# Designing a minibinder for a Herbaspirillum DUF4304 protein

The target is a DUF4304 domain-containing protein from Herbaspirillum.

Target sequence: MIEKTKFKKIFGEVFSGSGFAKKGQRWLLPGKDAIVVVNLQKSDFAEKFYVNIGIWLRALGESEFPQENHCQIQVRLGSLFAEHVSLIDKACSLELAEQSDIDELLTILRERLVPFCRLSLTLEGLRQHAEAKLFVGALIFKQARDLLEIA

Starting minibinder: DEAARLFRFLSLAERNERAYAALKGNAVFNKYRRLRRKLGADSPEALAKEFSEAEVDELRRILAEHGIEIIQ

The predicted pose of the binder on its target:
Amino acid sequence: MIEKTKFKKIFGEVFSGSGFAKKGQRWLLPGKDAIVVVNLQKSDFAEKFYVNIGIWLRALGESEFPQENHCQIQVRLGSLFAEHVSLIDKACSLELAEQSDIDELLTILRERLVPFCRLSLTLEGLRQHAEAKLFVGALIFKQARDLLEIA
Amino acid sequence: DEAARLFRFLSLAERNERAYAALKGNAVFNKYRRLRRKLGADSPEALAKEFSEAEVDELRRILAEHGIEIIQ
Repeated sequence: MIEKTKFKKIFGEVFSGSGFAKKGQRWLLPGKDAIVVVNLQKSDFAEKFYVNIGIWLRALGESEFPQENHCQIQVRLGSLFAEHVSLIDKACSLELAEQSDIDELLTILRERLVPFCRLSLTLEGLRQHAEAKLFVGALIFKQARDLLEIA
Repeated sequence: DEAARLFRFLSLAERNERAYAALKGNAVFNKYRRLRRKLGADSPEALAKEFSEAEVDELRRILAEHGIEIIQ
């Protein structure tokens, strides 16, 4: 069990320490071809968070601080790193999470998510992610699929 | 299974402004929203049991017609 405000603080420190700019419950990483948005979403039905990732492709529209739910590519952390979905779900459940679950989540964020976000700042990096099948399960607009050349 | 993955996707699509507009008013999408609220939990497997493959395909088709896809 962990308090909501403590979870948000610990979660946010990963991104603040990695060069993201914070805006409300969003952490943004602007790049050459894209802006990556990480968002914590509180569940309407349970004491639990979802970690959402949005990728705003600059070629498809102008925005400085896009909201993740307006992005042309959207994916949840558990879909992005599906082999860790059970851990991610448990660590983000405030009443069920143990400290070891949270430590493992933070490791995934630092070692997997932050590098994913950094590589996602260019079309070349996004295409590499697509070739590695990291976008399976993601919501994508057709224009973005075309731009990334996803088959 | 694939139905459960679709319902996890639908919770994300419900938040996406363009995807929501495409699904708004559709009978299958309305059914999804009612059942999710009734269950009071994020239970994709429980939700998937209430839908046929035809209903799931209807939602995918509507999204595809509006230029929105789930990457397979």

Every structure and every effect on binding described here is a computed prediction, not a measurement.

## Ser11Ala and Ile70His

Suppose the binder carries Ser11Ala and Ile70His. Is it predicted to bind more poorly? No, it is predicted to bind better, and this variant becomes the working design, the base for further substitutions until another improves on it.

Ala11, in the first helix, gives up serine's hydrogen bond to the target's Arg76. His70, in the binder's strand, rests on target Gly137 as isoleucine did. Binder Leu12 shifts from target Gln74 and Val75 toward Leu139. These contacts do not clearly explain the gain.

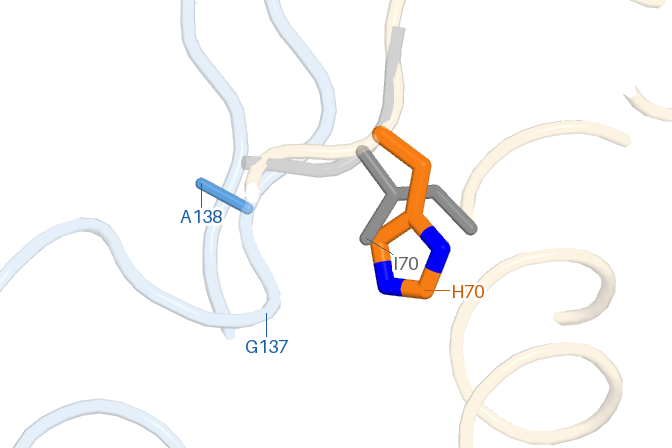
Ile70His beside target Gly137 and Ala138, with the old side chain gray, the new one orange and the target blue. The close-ups each come from a single predicted structure, whose polar contacts are dashed; the text goes by what most predictions agree on, which may be fewer bonds.

## Ile71Val and Gln72Glu

Are Ile71Val and Gln72Glu expected to raise, lower or preserve binding? They are expected to raise it, and both join the working design.

Val71 keeps the strand's backbone hydrogen bonds to target Gly137 and Ala138. It still nestles against Phe135, Val136 and Ile140, and now also against Ala138. Residue 72 only grazes target Val136 in either form. Valine suits strands and may fit more snugly, though its effect is not isolated.

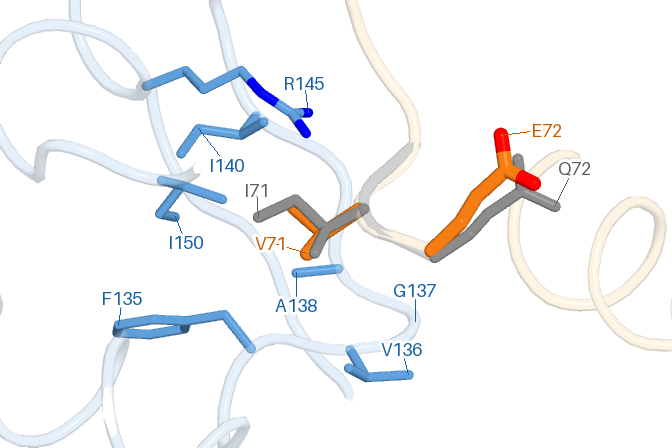
Ile71Val and Gln72Glu near target Phe135 through Ala138 and Ile140.

## Phe9Tyr and Glu72Ile

Do Phe9Tyr and Glu72Ile make the modelled association less stable? Yes, it becomes less stable, so neither is kept.

Tyr9 leans on target Leu139 from the first helix just as phenylalanine does, and Ile72 remains peripheral. The contacts leave the loss unexplained.

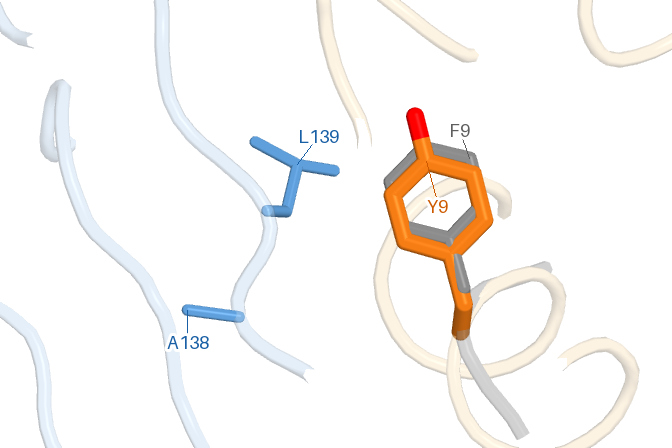
Phe9Tyr beside target Ala138 and Leu139.

## Arg36Phe and His70Glu

Is the variant with Arg36Phe and His70Glu predicted to be the better binder? No, it is predicted to be worse, and is dropped.

Phe36, in the third helix, takes over arginine's contact with target Phe45. Glu70 stays on target Gly137, and its backbone gains a hydrogen bond to Arg145, while binder Glu69 loses touch with target Lys142. New polar contacts evidently do not guarantee improvement.

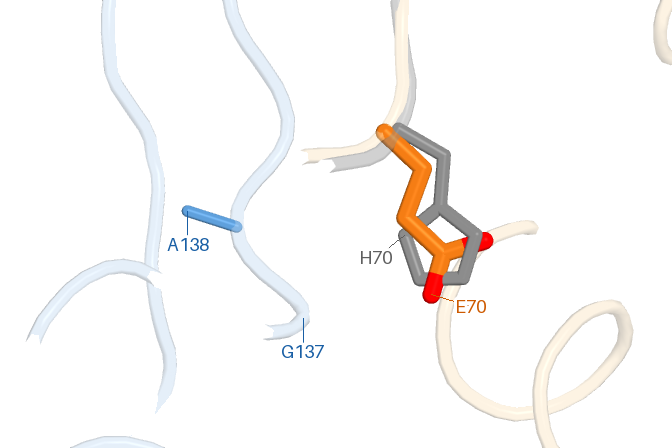
His70Glu near target Gly137 and Ala138.

## Arg15Lys and Asp42Met

Do Arg15Lys and Asp42Met compromise predicted recognition of the target? Yes, recognition suffers, and the working design stands.

Arg15, at the end of the first helix, lies against target Gln41 and Asn69 and forms a salt bridge with Glu68. Lysine retains only the backbone hydrogen bond to Asn69, so positive charge alone seems insufficient. In a binder loop, Met42 loses aspartate's contacts with target Phe45 and Tyr50. Either loss could matter.

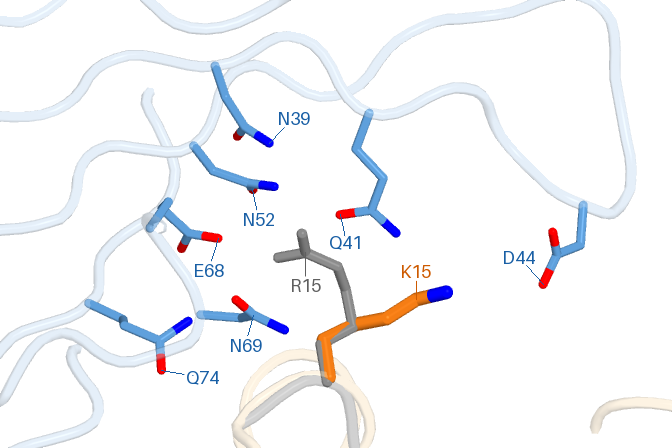
Arg15Lys among target Gln41, Asn52, Glu68 and Asn69.

## Phe9Asn and Ala13Gly

Suppose Phe9Asn and Ala13Gly are present. Does the modelled binder become poorer? Yes, far poorer, and both are discarded.

The variant cannot be placed reliably on the target, so its contacts are unknown. Both original residues face target Leu139, alanine only lightly. Asparagine removes a hydrophobic ring and glycine tends to loosen helices, each a plausible cause.

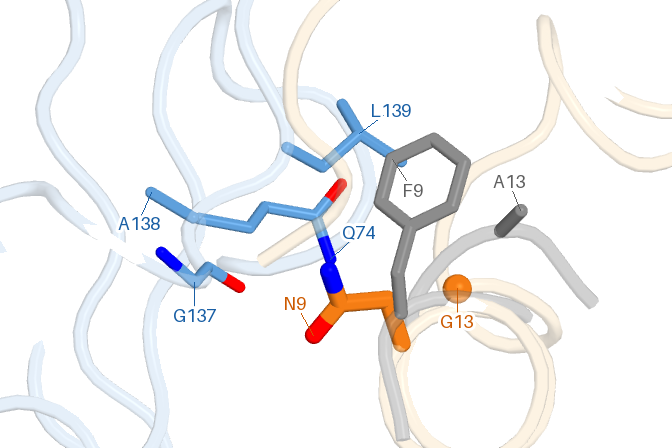
Phe9Asn and Ala13Gly, laid onto the earlier design's pose, near target Gln74, Ala138 and Leu139.

## Phe9Met, Arg18Leu, Gly67Tyr and Val71Ser

Do Phe9Met, Arg18Leu, Gly67Tyr and Val71Ser raise, lower or preserve predicted binding? They lower it sharply, and none is retained.

Met9, Leu18 and Tyr67 keep their predecessors' contacts with target Leu139, Phe141 and Lys142, respectively. Small, polar Ser71, however, loses both valine's hydrophobic contacts and its backbone bonds, making it the leading suspect. Binder Glu17 also comes away from target Asn69 and His70.

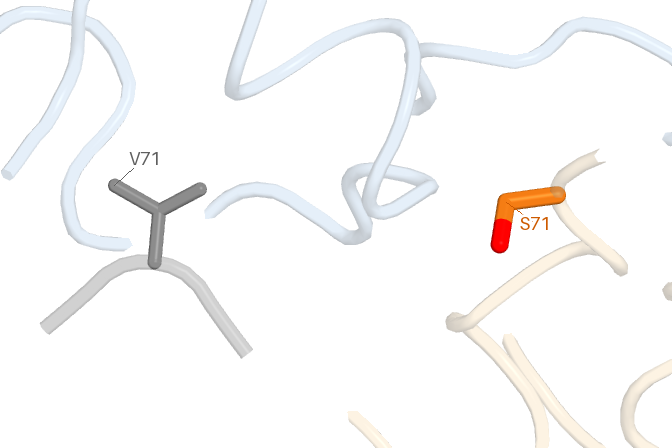
Val71Ser, with the old binder laid onto the new pose and no target residue close enough to draw.

## Arg36Leu and Asp42Asn

Do Arg36Leu and Asp42Asn destabilize the predicted complex? Yes, it is less stable, and both are set aside.

The shorter Leu36 scarcely reaches target Phe45. Asn42 trades aspartate's hold on target Phe45 and Tyr50 for a hydrogen bond to Lys48. Thinner coverage of this aromatic patch may be the cost.

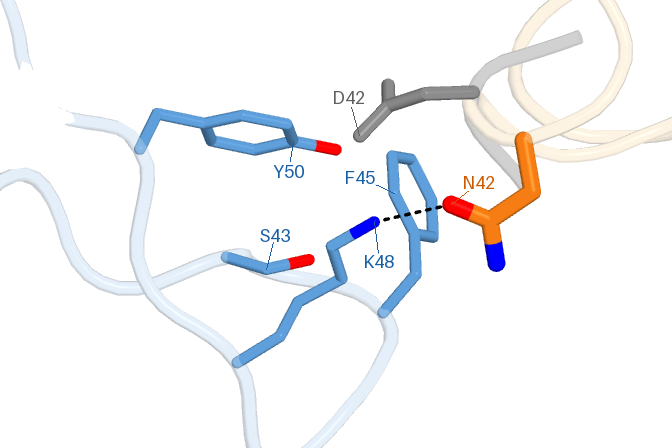
Asp42Asn near target Ser43, Phe45, Lys48 and Tyr50.

## Glu17Asp and Gly40Ser

Is the variant with Glu17Asp and Gly40Ser predicted to bind better? No, worse, so the working design is unchanged.

At the start of the second helix, Asp17 gains a hydrogen bond to the target's His70 but loses the backbone-to-backbone bond with Asn69, perhaps the more valuable link. Loop residue 40 only skims target Phe45 either way.

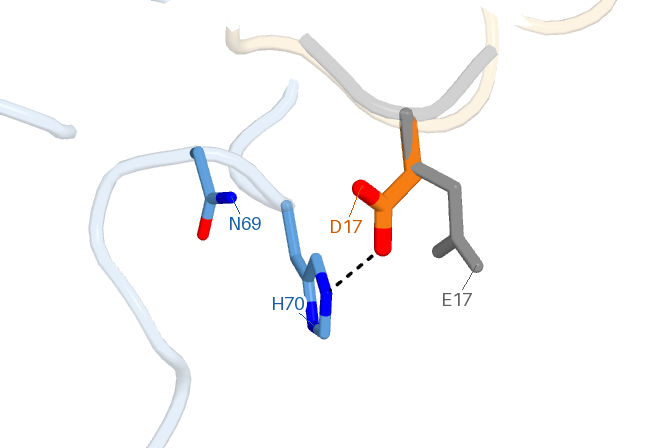
Glu17Asp beside target Asn69 and His70.

## Phe9Leu, Asn16Ile, Gly40Gln and Glu72Val

Do Phe9Leu, Asn16Ile, Gly40Gln and Glu72Val compromise modelled recognition? Yes, severely, and all are dropped.

Asn16, between the first two helices, hydrogen-bonds to target Gln74 and the backbone of Asn69. Isoleucine still touches Leu139 and Phe141, but its side chain cannot make those bonds, and neighboring binder Glu17 also loses its grip. Leu9 stays on target Leu139, and residues 40 and 72 remain marginal, so position 16 is the likeliest source.

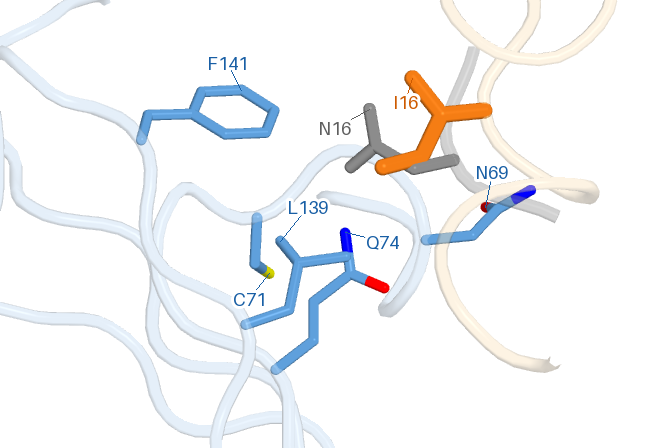
Asn16Ile among target Asn69, Gln74, Leu139 and Phe141.

## Ala41Leu and Glu69Gly

Suppose the binder has Ala41Leu and Glu69Gly. Is it expected to be a poorer binder? Yes, much poorer, and the pair is rejected.

Gly69 keeps the strand's backbone bond to target Ile140 but forfeits the salt bridge with Arg145 and the contact with Lys142. Binder Val71 also slips off target Ala138, suggesting that flexible glycine unsettles the strand. Leu41 loses alanine's faint contact with target Phe45.

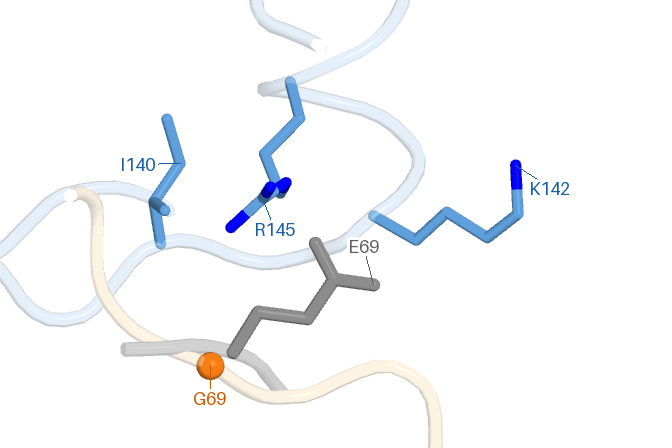
Glu69Gly near target Ile140, Lys142 and Arg145.

## Phe9Ile, Ala41Met, Asp42Asn and Val71Ala

Are Phe9Ile, Ala41Met, Asp42Asn and Val71Ala predicted to raise, lower or preserve binding? The prediction is a steep fall, so none carries forward.

Ala71, apparently too small for the hydrophobic site, only brushes it and loses valine's backbone bonds. Ile9 still meets target Leu139, but Met41 makes no lasting contact and Asn42 hardly reaches target Tyr50. Binder Asn16 also lets go of target Gln74. The damage is too widespread to assign.

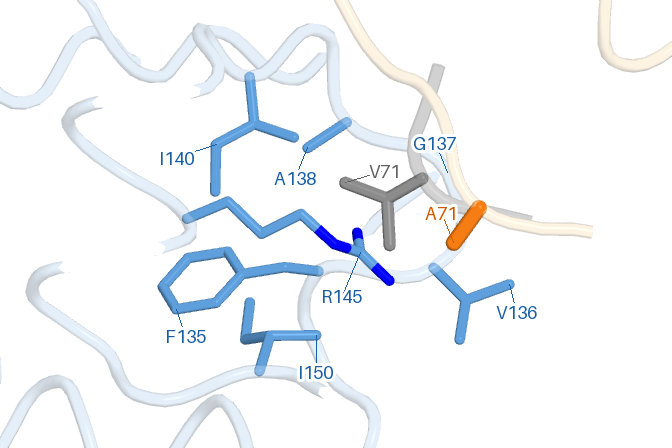
Val71Ala near target Phe135 through Ala138 and Ile140.

## Leu12Val and Asp42Ile

Do Leu12Val and Asp42Ile make the computed association less stable? Yes, stability falls, and the working design stays.

Val12, in the first helix, keeps target Arg76 but exchanges Leu139 for Gln74. Ile42, like methionine earlier, finds no lasting partner. That loop position seems to need more than hydrophobicity, despite the aromatic target residues nearby.

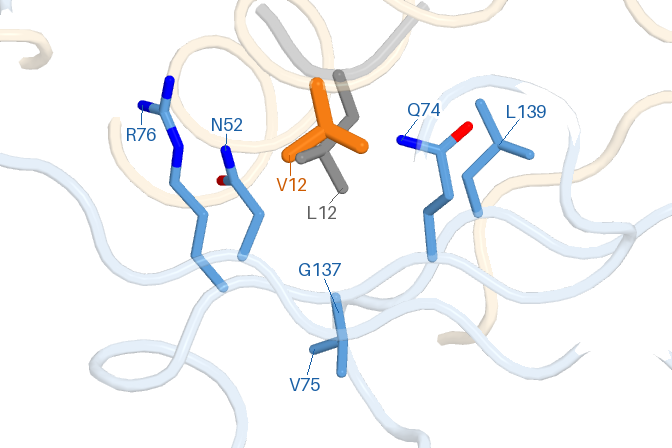
Leu12Val among target Gln74, Val75, Arg76 and Leu139.

## Ile68Arg and Val71Gln

Is the variant with Ile68Arg and Val71Gln predicted to be the better binder? No, it is far worse, and is discarded.

No dependable binding arrangement emerges. In the working design, Ile68 covers target Leu139 and Phe141, while Val71 sits against Phe135, Val136, Ala138 and Ile140. Charged and polar replacements probably leave the strand without hydrophobic anchors.

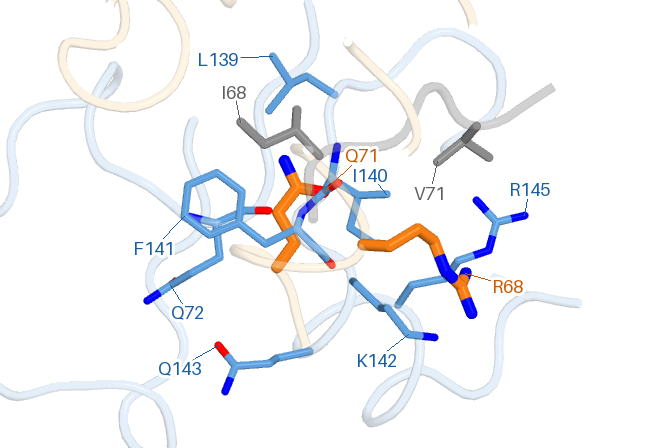
Ile68Arg and Val71Gln, laid onto the earlier design's pose, near target Leu139 through Lys142.

## Asn16Phe and Arg37Leu

Do Asn16Phe and Arg37Leu compromise predicted recognition? Yes, heavily, so neither is adopted.

Phe16 lies against target Gln74, Leu139 and Phe141 without asparagine's hydrogen bonds. Binder Leu12, Arg15 and Ile68 each lose contacts, possibly displaced by the ring. Leu37 sits closer against target Phe45 than arginine did, but the variant echoes the earlier one with hydrophobic Ile16.

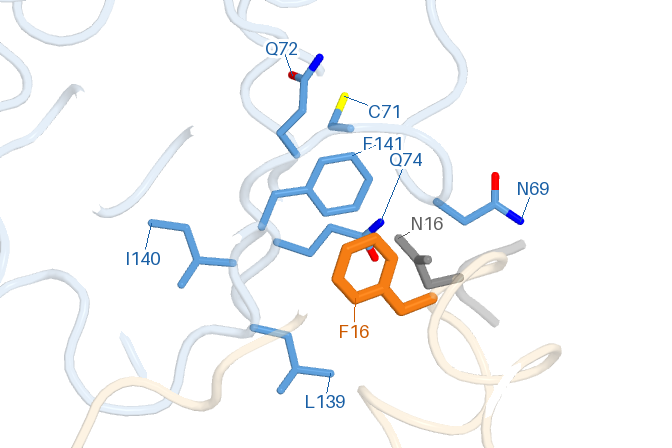
Asn16Phe among target Asn69, Gln74, Leu139 and Phe141.

## Ala41Trp and His70Gln

Suppose Ala41Trp and His70Gln are introduced. Does predicted binding become poorer? Yes, it does, and both are left behind.

Despite its size, Trp41 only grazes target Phe45. Gln70 adds a hydrogen bond to the backbone of target Gly137, while binder Glu69 loses contact with target Lys142, as it did alongside Glu70. The contacts offer no firm explanation.

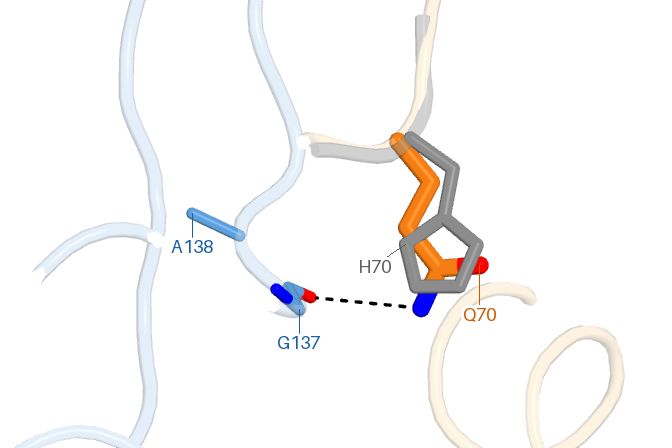
His70Gln beside target Gly137 and Ala138.

## Ala13Leu and Arg36Met

Do Ala13Leu and Arg36Met raise, lower or preserve modelled binding? They lower it greatly, and the working design remains.

The binder has no trustworthy placement, so the lost contacts cannot be traced. Leu13 may crowd the first helix's approach to target Leu139, while Met36 replaces the arginine resting on Phe45. Either could contribute.

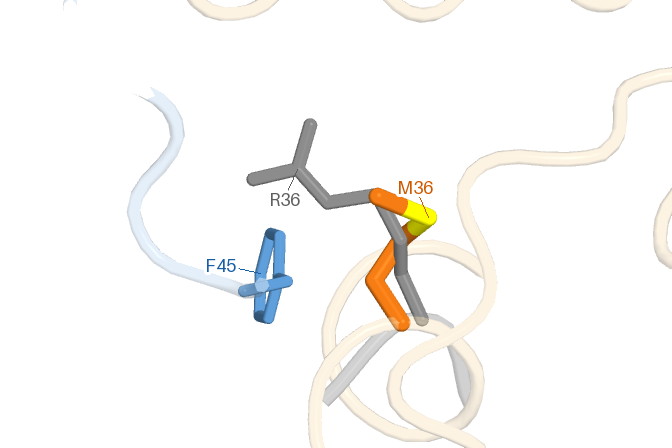
Arg36Met near target Phe45.

## Glu17Arg and Ala41Ser

Do Glu17Arg and Ala41Ser make the predicted association less stable? No, stability is about the same, and with no gain they are not kept.

Arg17 reverses the charge yet preserves the backbone bond to target Asn69 and the contact with target His70. Together with the Asp17 variant, this suggests that backbone placement matters more here than charge. Ser41 stays at the fringe of target Phe45.

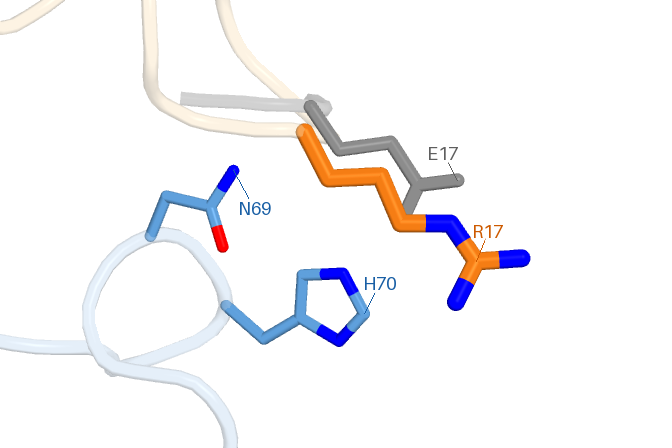
Glu17Arg beside target Asn69 and His70.

## Leu6Phe, Ala11Asp, Arg15His and Asn16Ser

Is the variant with Leu6Phe, Ala11Asp, Arg15His and Asn16Ser predicted to bind better? Yes, it is, and it becomes the working design.

Asp11 forms a salt bridge with target Arg76, which alanine hardly reached. His15 keeps arginine's contacts with target Gln41 and Asn69, replaces the Glu68 salt bridge with a hydrogen bond, and adds another to Asn52. Ser16 sheds asparagine's other contacts but keeps the hydrogen bond to target Gln74. Residue 6 stays off the interface. Elsewhere, binder Asp42 leaves target Tyr50 for a salt bridge with Lys48. A better polar match plausibly explains the gain, though no substitution can be credited alone.

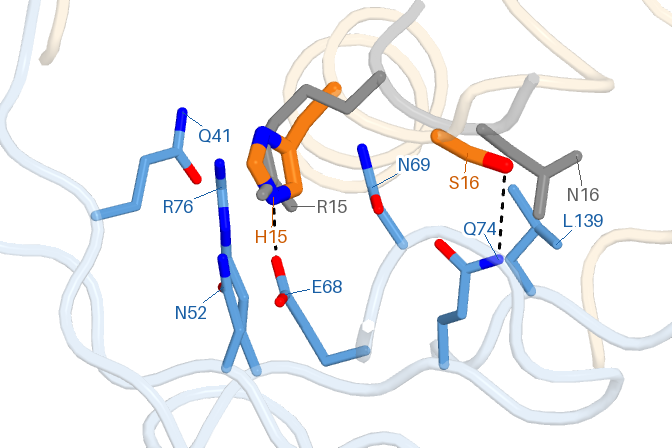
Arg15His and Asn16Ser among target Gln41, Asn52, Glu68, Asn69 and Gln74.

## The resulting design

This last working design is the best overall, with a confidently modelled interface and far better predicted binding than the start. It carries Leu6Phe, Ser11Asp, Arg15His, Asn16Ser, Ile70His, Ile71Val and Gln72Glu.

Final sequence: DEAARFFRFLDLAEHSERAYAALKGNAVFNKYRRLRRKLGADSPEALAKEFSEAEVDELRRILAEHGIEHVE

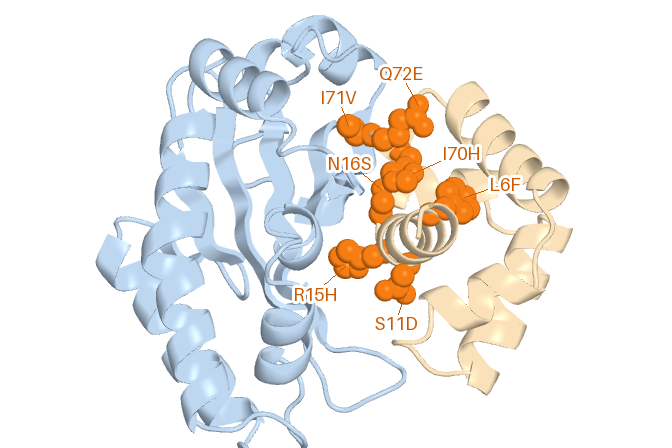
The whole final complex, with the target pale blue, the binder pale orange and side chains that differ from the start as orange spheres.

## What this target wants from a binder

The predictions favor a binder strand whose backbone pairs with the target between Gly137 and Lys142. It is best anchored by branched hydrophobic residues, Ile68 and Val71, with acidic Glu69 facing target Arg145.

Around the end of the first helix, they favor polar partners: aspartate at 11 for target Arg76, histidine at 15 for Asn52 and Glu68, and a small hydrogen-bonding residue at 16 for Gln74. Position 17 appears to tolerate either charge if its backbone still meets target Asn69. Binder Phe9 and Leu12 supply nonpolar contact with target Leu139 and Arg76, respectively. At the other patch, the predictions favor keeping binder Arg36 on target Phe45 and Asp42 near Lys48.

They disfavor polar or tiny residues at 71, arginine at 68, glycine at 69, hydrophobic residues at 16 or 42, and replacing Phe9 or Ala13. Because every variant combines substitutions, these preferences remain inferences about each position.